Editing a nanobody against a cyanobacterial Rieske protein

The starting design was a nanobody that lay across several strands of a Rieske domain-containing protein from Cyanophyceae, touching it with both its framework and its CDR loops. All structures and binding changes described here were computed by a model, not measured.

Target: MRVQHLFNRRLSKMPVIKFDPHQSNFMIHGDRRFFLISLYNSTFLVRDNCPHRGGPLHLGYFNCQNNAIVCPWHNSAVSVHRLQQLAMPLVWRNDVAIAVIPGAESTPIAFKHRYIMVDPEIGCNGG

Starting nanobody: EVQLVESGGGVVQPGGSLRLSCAASGFTFSDYGMSWVRQAPGKGPEWVSSINPLGNITLYADSVKGRFTISRDNSKNTLYLQMNSLRPEDTALYYCAKEAFNGGIRDDSSQGTLVTVSS

Co-folded model of the target and the binder:
């Protein structure tokens, strides 16, 4: 709900980007942050800004009991199911990853490689 | 293994309509967003449209907004693209794609379906 509002309703443009996901796993477009996360042996591109107060989801942890990512700022949980529903379009075609990122086309997109702390394979805190 | 099989392409006149289908298997279809991508002769791939797993969030490239409608039926593991008011520049090979990829393994298993718009 609130993530859908932040994602879609304020933006008239959705830049299409092409990149190498082995080189870049984190994108910054204005005040919006996005990162690649591996879930269920698949990689998704998701908003890093926690729906609660914008905290950095990539620095959170995975709660195995609730199947959710917990933001480090206020311990708000975002279910994996909701993240999948709100993931950015991301496809791999002809040796290129193609993604759709909300925001103005005139604002440059920064591509970064960052350590993603949230990992269901390593850090189940509910165990 | 993931399999995506497109159908519904053909030759139509400008202003015509076609409905593309994509039958999916080998994965839990309802957990993934899906996309249509097209590739015109001599050009690179162009993103056309995307739909989230539930089907309630749809996105369109500016070139197709108002003319194309993406939809899905999760009970039938099928993705659709309704294409209306077709133009010659819509001529391309159309592919469906699962949104996400598996750690360095390319997901280009589909052959696509050809759409030719000519007068």
């Amino acid at each position: 709900m609130r993530v859908q509002h932040l994602f879609n309703r304020r933006l008239s443009k959705m830049p299409v980007i092409k990149f190498d996901p082995h080189q870049s796993n984190f994108m910054i477009h204005g005040d919006r942050r996005f990162f690649l996360i591996s879930l269920y042996n698949s990689t998704f591109l998701v908003r890093d800004n926690c729906p609660h107060r914008g905290g950095p989801l990539h620095l959170g942890y995975f709660n195995c009991q609730n199947n959710a990512i917990v933001c480090p700022w206020h311990n708000s949980a975002v279910s994996v199911h909701r993240l999948q529903q709100l993931a950015m379009p991301l496809v791999w075609r002809n040796d290129v990853a193609i993604a759709v990122i909300p925001g103005a086309e005139s604002t440059p997109i920064a591509f970064k490689h960052r350590y993603i702390m949230v990992d269901p394979e390593i850090g189940c805190n509910g165990g | 293994e993931v399999q995506l099989v497109e159908s519904g392409g053909g030759v139509v006149q400008p202003g015509g309509s076609l409905r593309l289908s994509c039958a999916a298997s080998g994965f839990t279809f309802s957990d993934y967003g899906m996309s249509w991508v097209r590739q015109a002769p001599g050009k690179g791939p162009e993103w056309v449209s995307s739909i989230n797993p539930l089907g309630n969030i749809t996105l369109y490239a500016d070139s197709v907004k108002g003319r194309f409608t993406i939809s899905r039926d999760n009970s039938k593991n099928t993705l659709y693209l309704q294409m209306n008011s077709l133009r010659p520049e819509d001529t391309a090979l159309y592919y469906c794609a699962k949104e996400a990829f598996n750690g360095g393994i390319r997901d280009d298993s589909s052959q696509g379906t050809l759409v030719t718009v000519s007068s």

Numbering is sequential along each chain, not by an antibody scheme, and residues belong to the nanobody unless marked as the target's. Framework residues V37, P45 and W47 covered a hydrophobic patch formed by target V16, V91, I98 and V100. In CDR1, Y32 met target S42 and F44, while CDR2 rested against a helix at target Q84 and Q85. In CDR3, F101 lay among target T43, L90 and W92. Each variant was built on the best design so far, called the template.

The first variant was I57R+F101H+N102P. I57 had grazed target N8 and L86, F101 had paired backbones with target T43, and N102 had brushed target N41 and S42. Per the model, binding moved downward relative to the template. H101 kept the pairing and hydrogen-bonded to the backbone of target W92, but no longer packed against target T43 or L90. Although G103 and D107 gained backbone hydrogen bonds, these may not have repaid the lost hydrophobic contact.

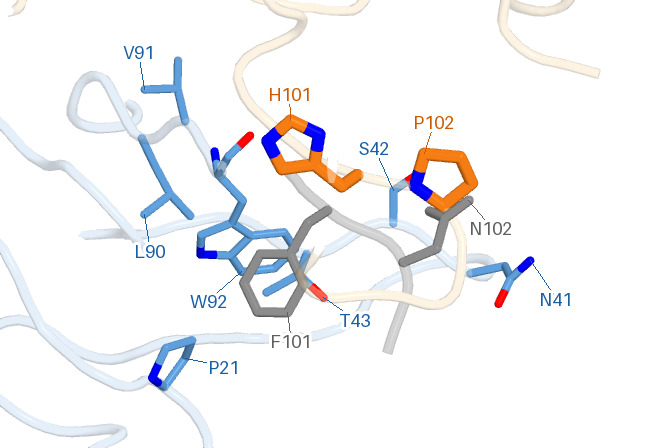
F101H+N102P near target T43, L90 and W92, with old side chains gray, new ones orange and target residues blue. The close-ups each come from a single predicted structure, whose polar contacts are dashed; the text goes by what most predictions agree on, which may be fewer bonds.

In G33F+L54G+N102A, G33 had made no lasting contact, L54 had shared a backbone hydrogen bond with target Q85, and N102 had lain at the interface edge. Predicted binding fell far below the template's. No reliable pose emerged to explain this, though a ring replacing glycine could crowd CDR1, and a new glycine could loosen CDR2.

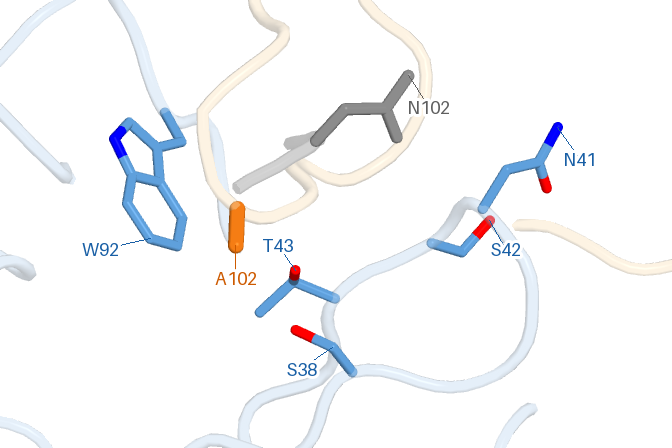
N102A near target N41, S42 and T43.

N52S+L59V shortened two side chains: N52 had lightly touched target Q85, and L59 had rested on target M14 and P89. Predicted affinity was greatly diminished versus the template. The model could not place this variant with confidence. Valine may have been too short to reach the nonpolar loop residues that leucine covered.

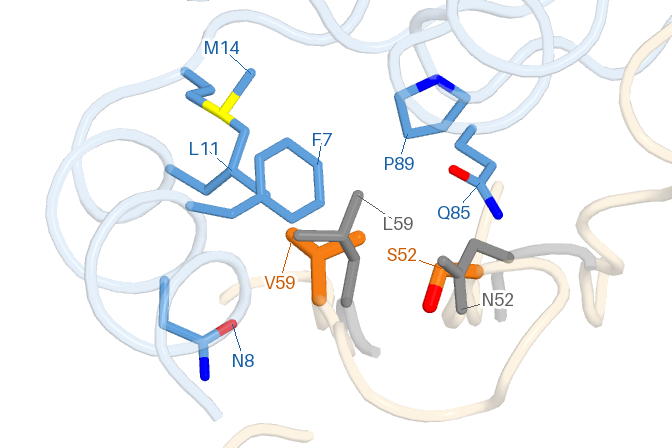
N52S+L59V near target M14, Q85 and P89.

L54I+K98Y altered the residue bonded to target Q85 and a lysine at the base of CDR3 that skimmed target S42 and L90. The modelled association seemed to deteriorate. I54 leaned on target Q85 without the backbone hydrogen bond, and Y98 only grazed target L90. Isoleucine branches close to the backbone, which may have disturbed the fit against the helix.

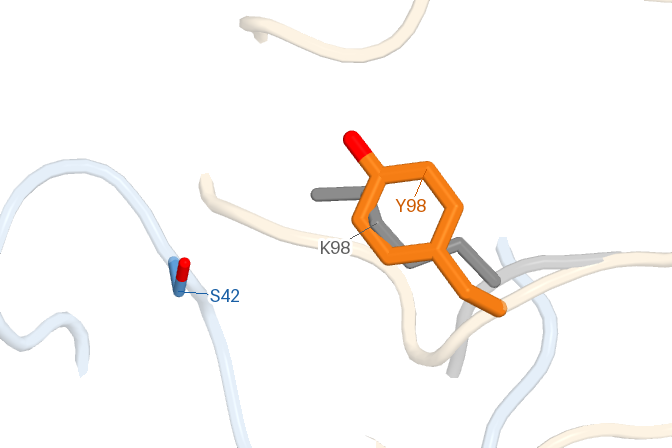
K98Y beside target S42.

Y32I+A100Q replaced two residues that lay against target F44, with Y32 also hydrogen-bonding to target S42. Computed binding dropped relative to the template. Q100 made its own hydrogen bond to target S42, but neither new residue packed firmly on target F44. A polar contact was probably a poor exchange for covering that aromatic ring.

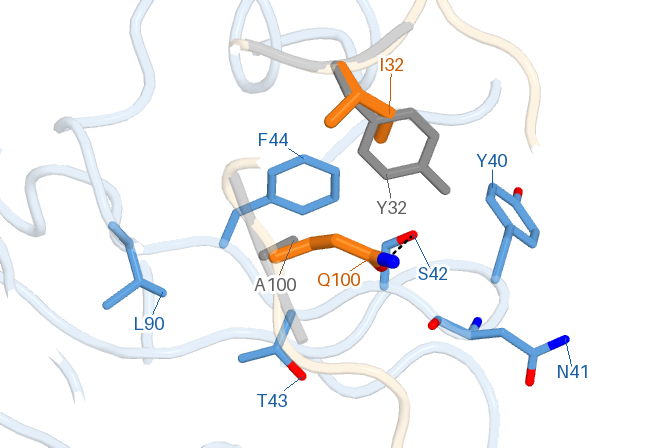
Y32I+A100Q near target S42 and F44.

N52S+R106W+D107I changed lightly engaged positions: N52 had brushed target Q85, D107 had brushed target R93, and R106 had no regular partner. The prediction placed it far below the template. With no dependable pose, the cause stayed unclear, although swapping two charges for hydrophobic groups might have reshaped CDR3.

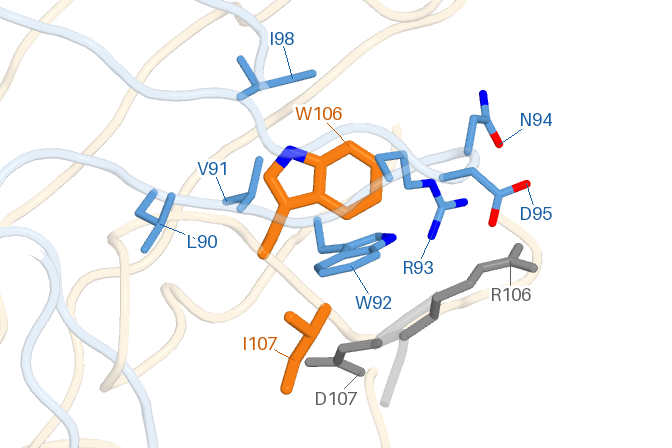
R106W+D107I laid onto the template's pose, near target W92, R93 and N94.

R106Q+D108Y removed two CDR3 charges, neither in steady contact with the target. Expected affinity was much lower than the template's. The model found no convincing placement, so contacts offered no explanation. These residues may have supported the loop's own shape.

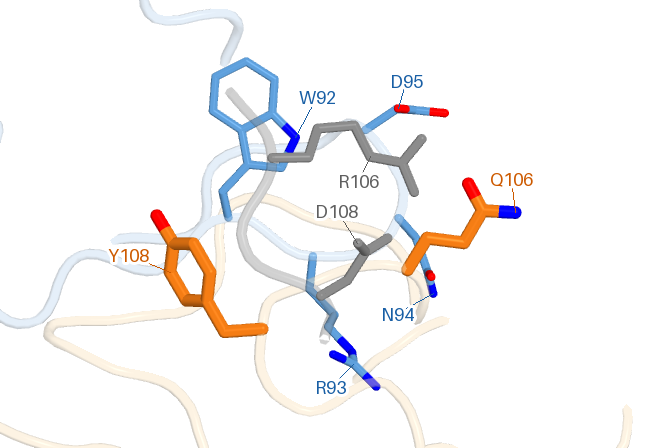
R106Q+D108Y laid onto the template's pose, near target R93, N94 and D95.

N52H+K98V put a ring where N52 had grazed target Q85 and a short, branched side chain where K98 had approached target S42 and L90. In the model, association seemed to deteriorate sharply. The pose was uncertain, and neither edit could be singled out as the cause.

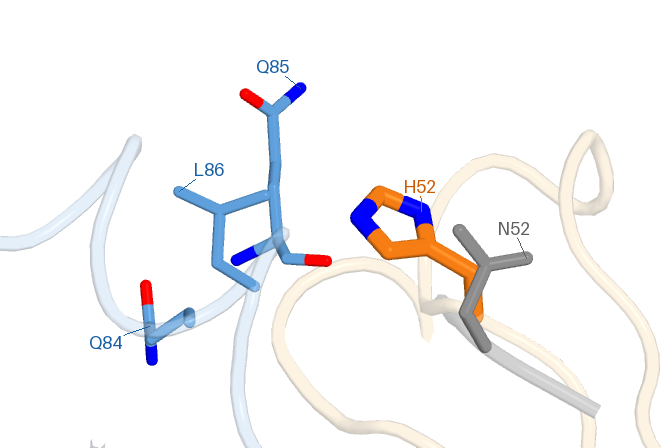
N52H beside target Q84, Q85 and L86.

In D31M+K98H, D31 had only skimmed target Q84, as K98 had target S42 and L90. Per the model, binding moved downward from the template. M31 settled against target Y40 and N102 bonded to the backbone of target N41, but F101 lost its packing on target T43. The peripheral gains may have cost a better fit at the center.

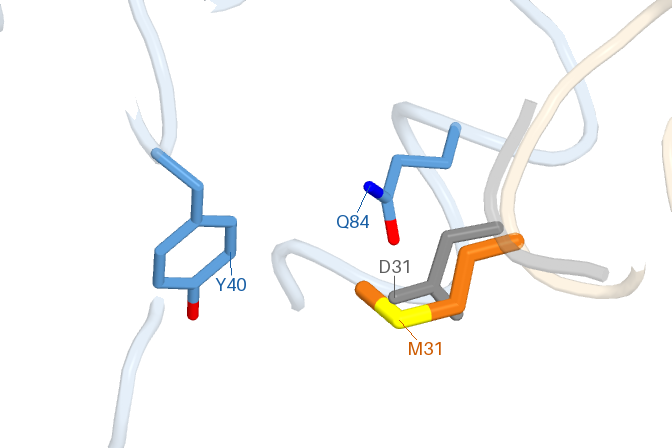
D31M near target Y40 and Q84.

S35L+K98Y enlarged a serine that had just reached target P89 and V91 and again replaced the lysine near target S42. Computed binding ranked far below the template. No trustworthy pose was obtained. Two bulky groups near the base of CDR3 may have left too little room for the target strand.

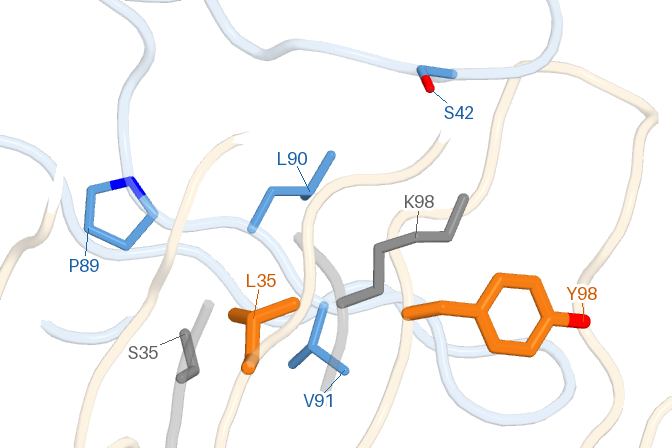
S35L+K98Y near target S42, P89, L90 and V91.

I57R+G104D+I105F changed the residue grazing target N8 and L86, plus two CDR3 residues without lasting contacts. Predicted affinity improved, and this variant became the template. F105 lay against target P21, H22 and W92 and made a backbone hydrogen bond with that tryptophan, while D107 bonded to the backbone of target N94. The added ring packing could have helped. However, R57 and D104, despite little or no direct contact, might have acted through charge or loop shape.

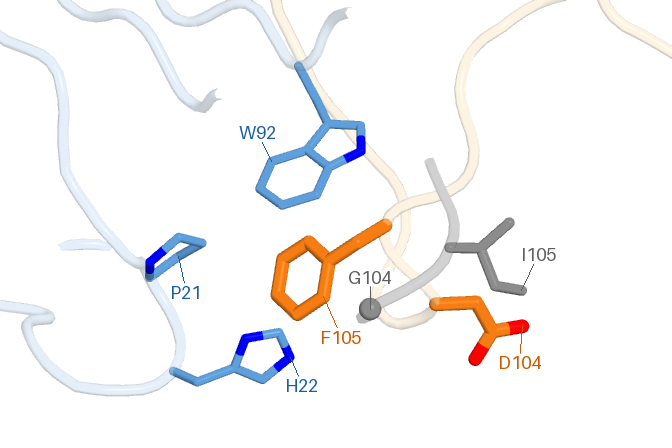
G104D+I105F near target P21, H22 and W92.

F101T+D108G was made on this new template, where F101 contacted target P21, T43, L90, V91 and W92, and D108 had a backbone hydrogen bond with target R93. The modelled association seemed to weaken greatly. The nanobody shifted, and T101 only brushed target T43 and W92. A100 took over the backbone pairing with target T43, but F105 left target P21 and H22, and Q39 lost a hydrogen bond to target N94. Threonine was probably too small for the site, and glycine may have slackened the loop.

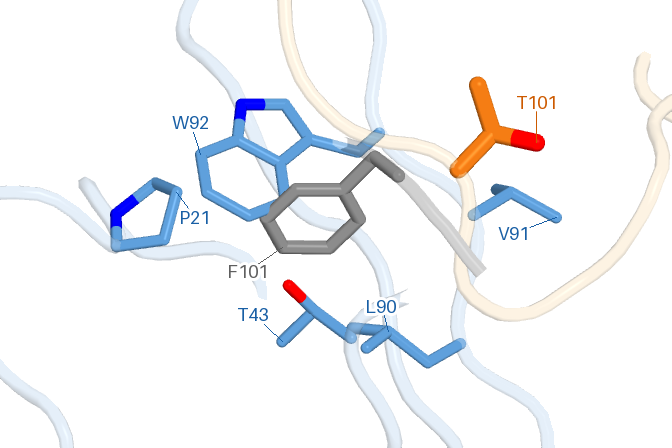
F101T among target P21, T43, L90, V91 and W92.

Y32W+F105I enlarged the ring lying on target F44 and restored isoleucine where F105 had met target P21, H22 and W92. According to the model, binding moved upward, and the variant became the template. W32 covered both target S42 and F44, and K98 gained a hydrogen bond to target S42, although A100 eased off target F44. I105 packed only against target W92. The broader indole ring plausibly outweighed these losses, but the two edits were not tested separately.

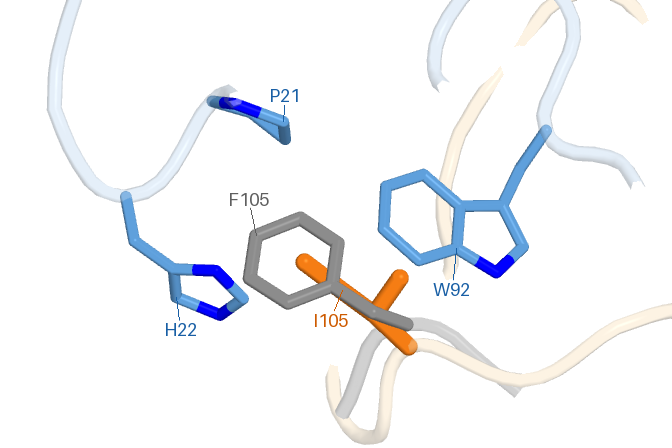
F105I near target P21, H22 and W92.

In A100T+F101L+D107W, A100 had lightly touched target S42, T43, F44 and L90. F101 had nestled among target P21, T43, L90, W92 and A97, and D107 had lain against target R93 while bonding to the backbone of target N94. The prediction put this variant far below the template. It had no reliable pose, but losing both the phenyl ring and an acid beside the target's arginine was a plausible cause.

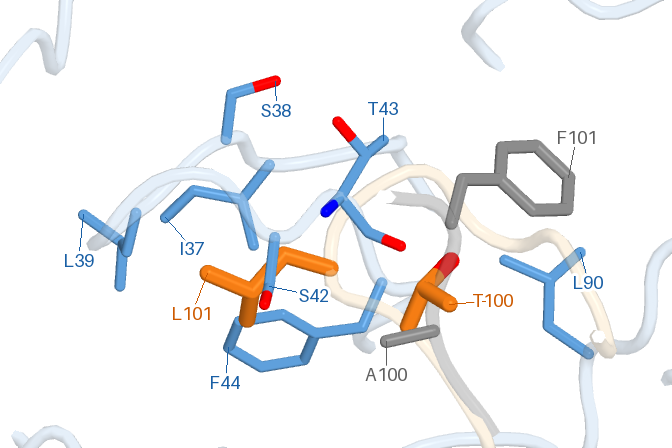
A100T+F101L laid onto the template's pose, near target T43, F44 and L90.

L59F+F101L+D107E enlarged the leucine on target M14 and P89, replaced the ring beside target L90 and W92, and lengthened the acid at target R93 and N94. Predicted affinity was greatly diminished versus the template. The model could not settle on a pose. Each edit preserved hydrophobicity or charge, suggesting that shape mattered at one or more of these sites.

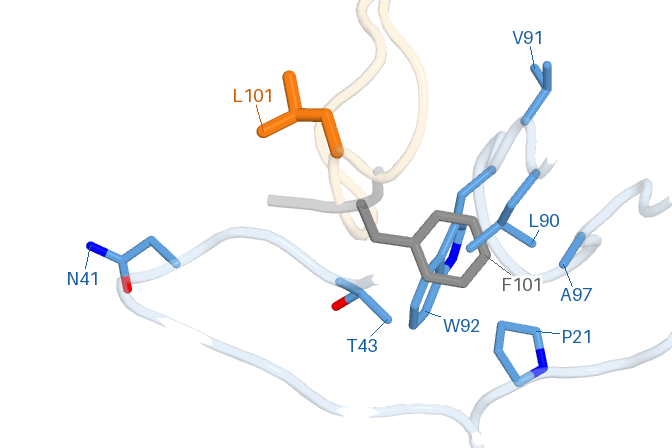
F101L among target P21, T43, L90, W92 and A97.

The best design overall carried Y32W+I57R+G104D, and its predicted binding was far better than that of the start. Position 105 had returned to isoleucine, so the overall gain did not require phenylalanine there. In the confidently modelled interface, R57 hydrogen-bonded to the backbone of target Q85.

Final nanobody: EVQLVESGGGVVQPGGSLRLSCAASGFTFSDWGMSWVRQAPGKGPEWVSSINPLGNRTLYADSVKGRFTISRDNSKNTLYLQMNSLRPEDTALYYCAKEAFNGDIRDDSSQGTLVTVSS

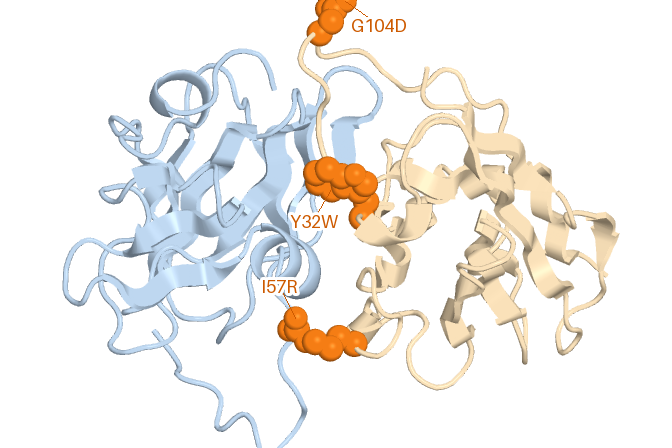
The final complex, with the target pale blue, the nanobody pale orange and the side chains of Y32W+I57R+G104D as orange spheres.

Because edits always came in groups, the preference at any one position remains an inference. The predictions favored phenylalanine at 101, set against target L90 and W92 with its backbone paired to target T43, and a large aromatic residue at 32 over target S42 and F44. They also favored leucine at 59 on target M14 and P89. The hydrophobic framework contacts of V37, P45 and W47 were present in both the starting and final designs but were never varied.

Around this core, the favored design made hydrogen bonds from N52, L54 and R57 to target Q85, from K98 to target S42, and from D107 to target N94. The predictions argued against combinations that shrank the side chain at 101, replaced N52, L54 or K98, added bulk at 33 or 35, or altered the charged stretch from R106 to D108, even where the original residue scarcely touched the target.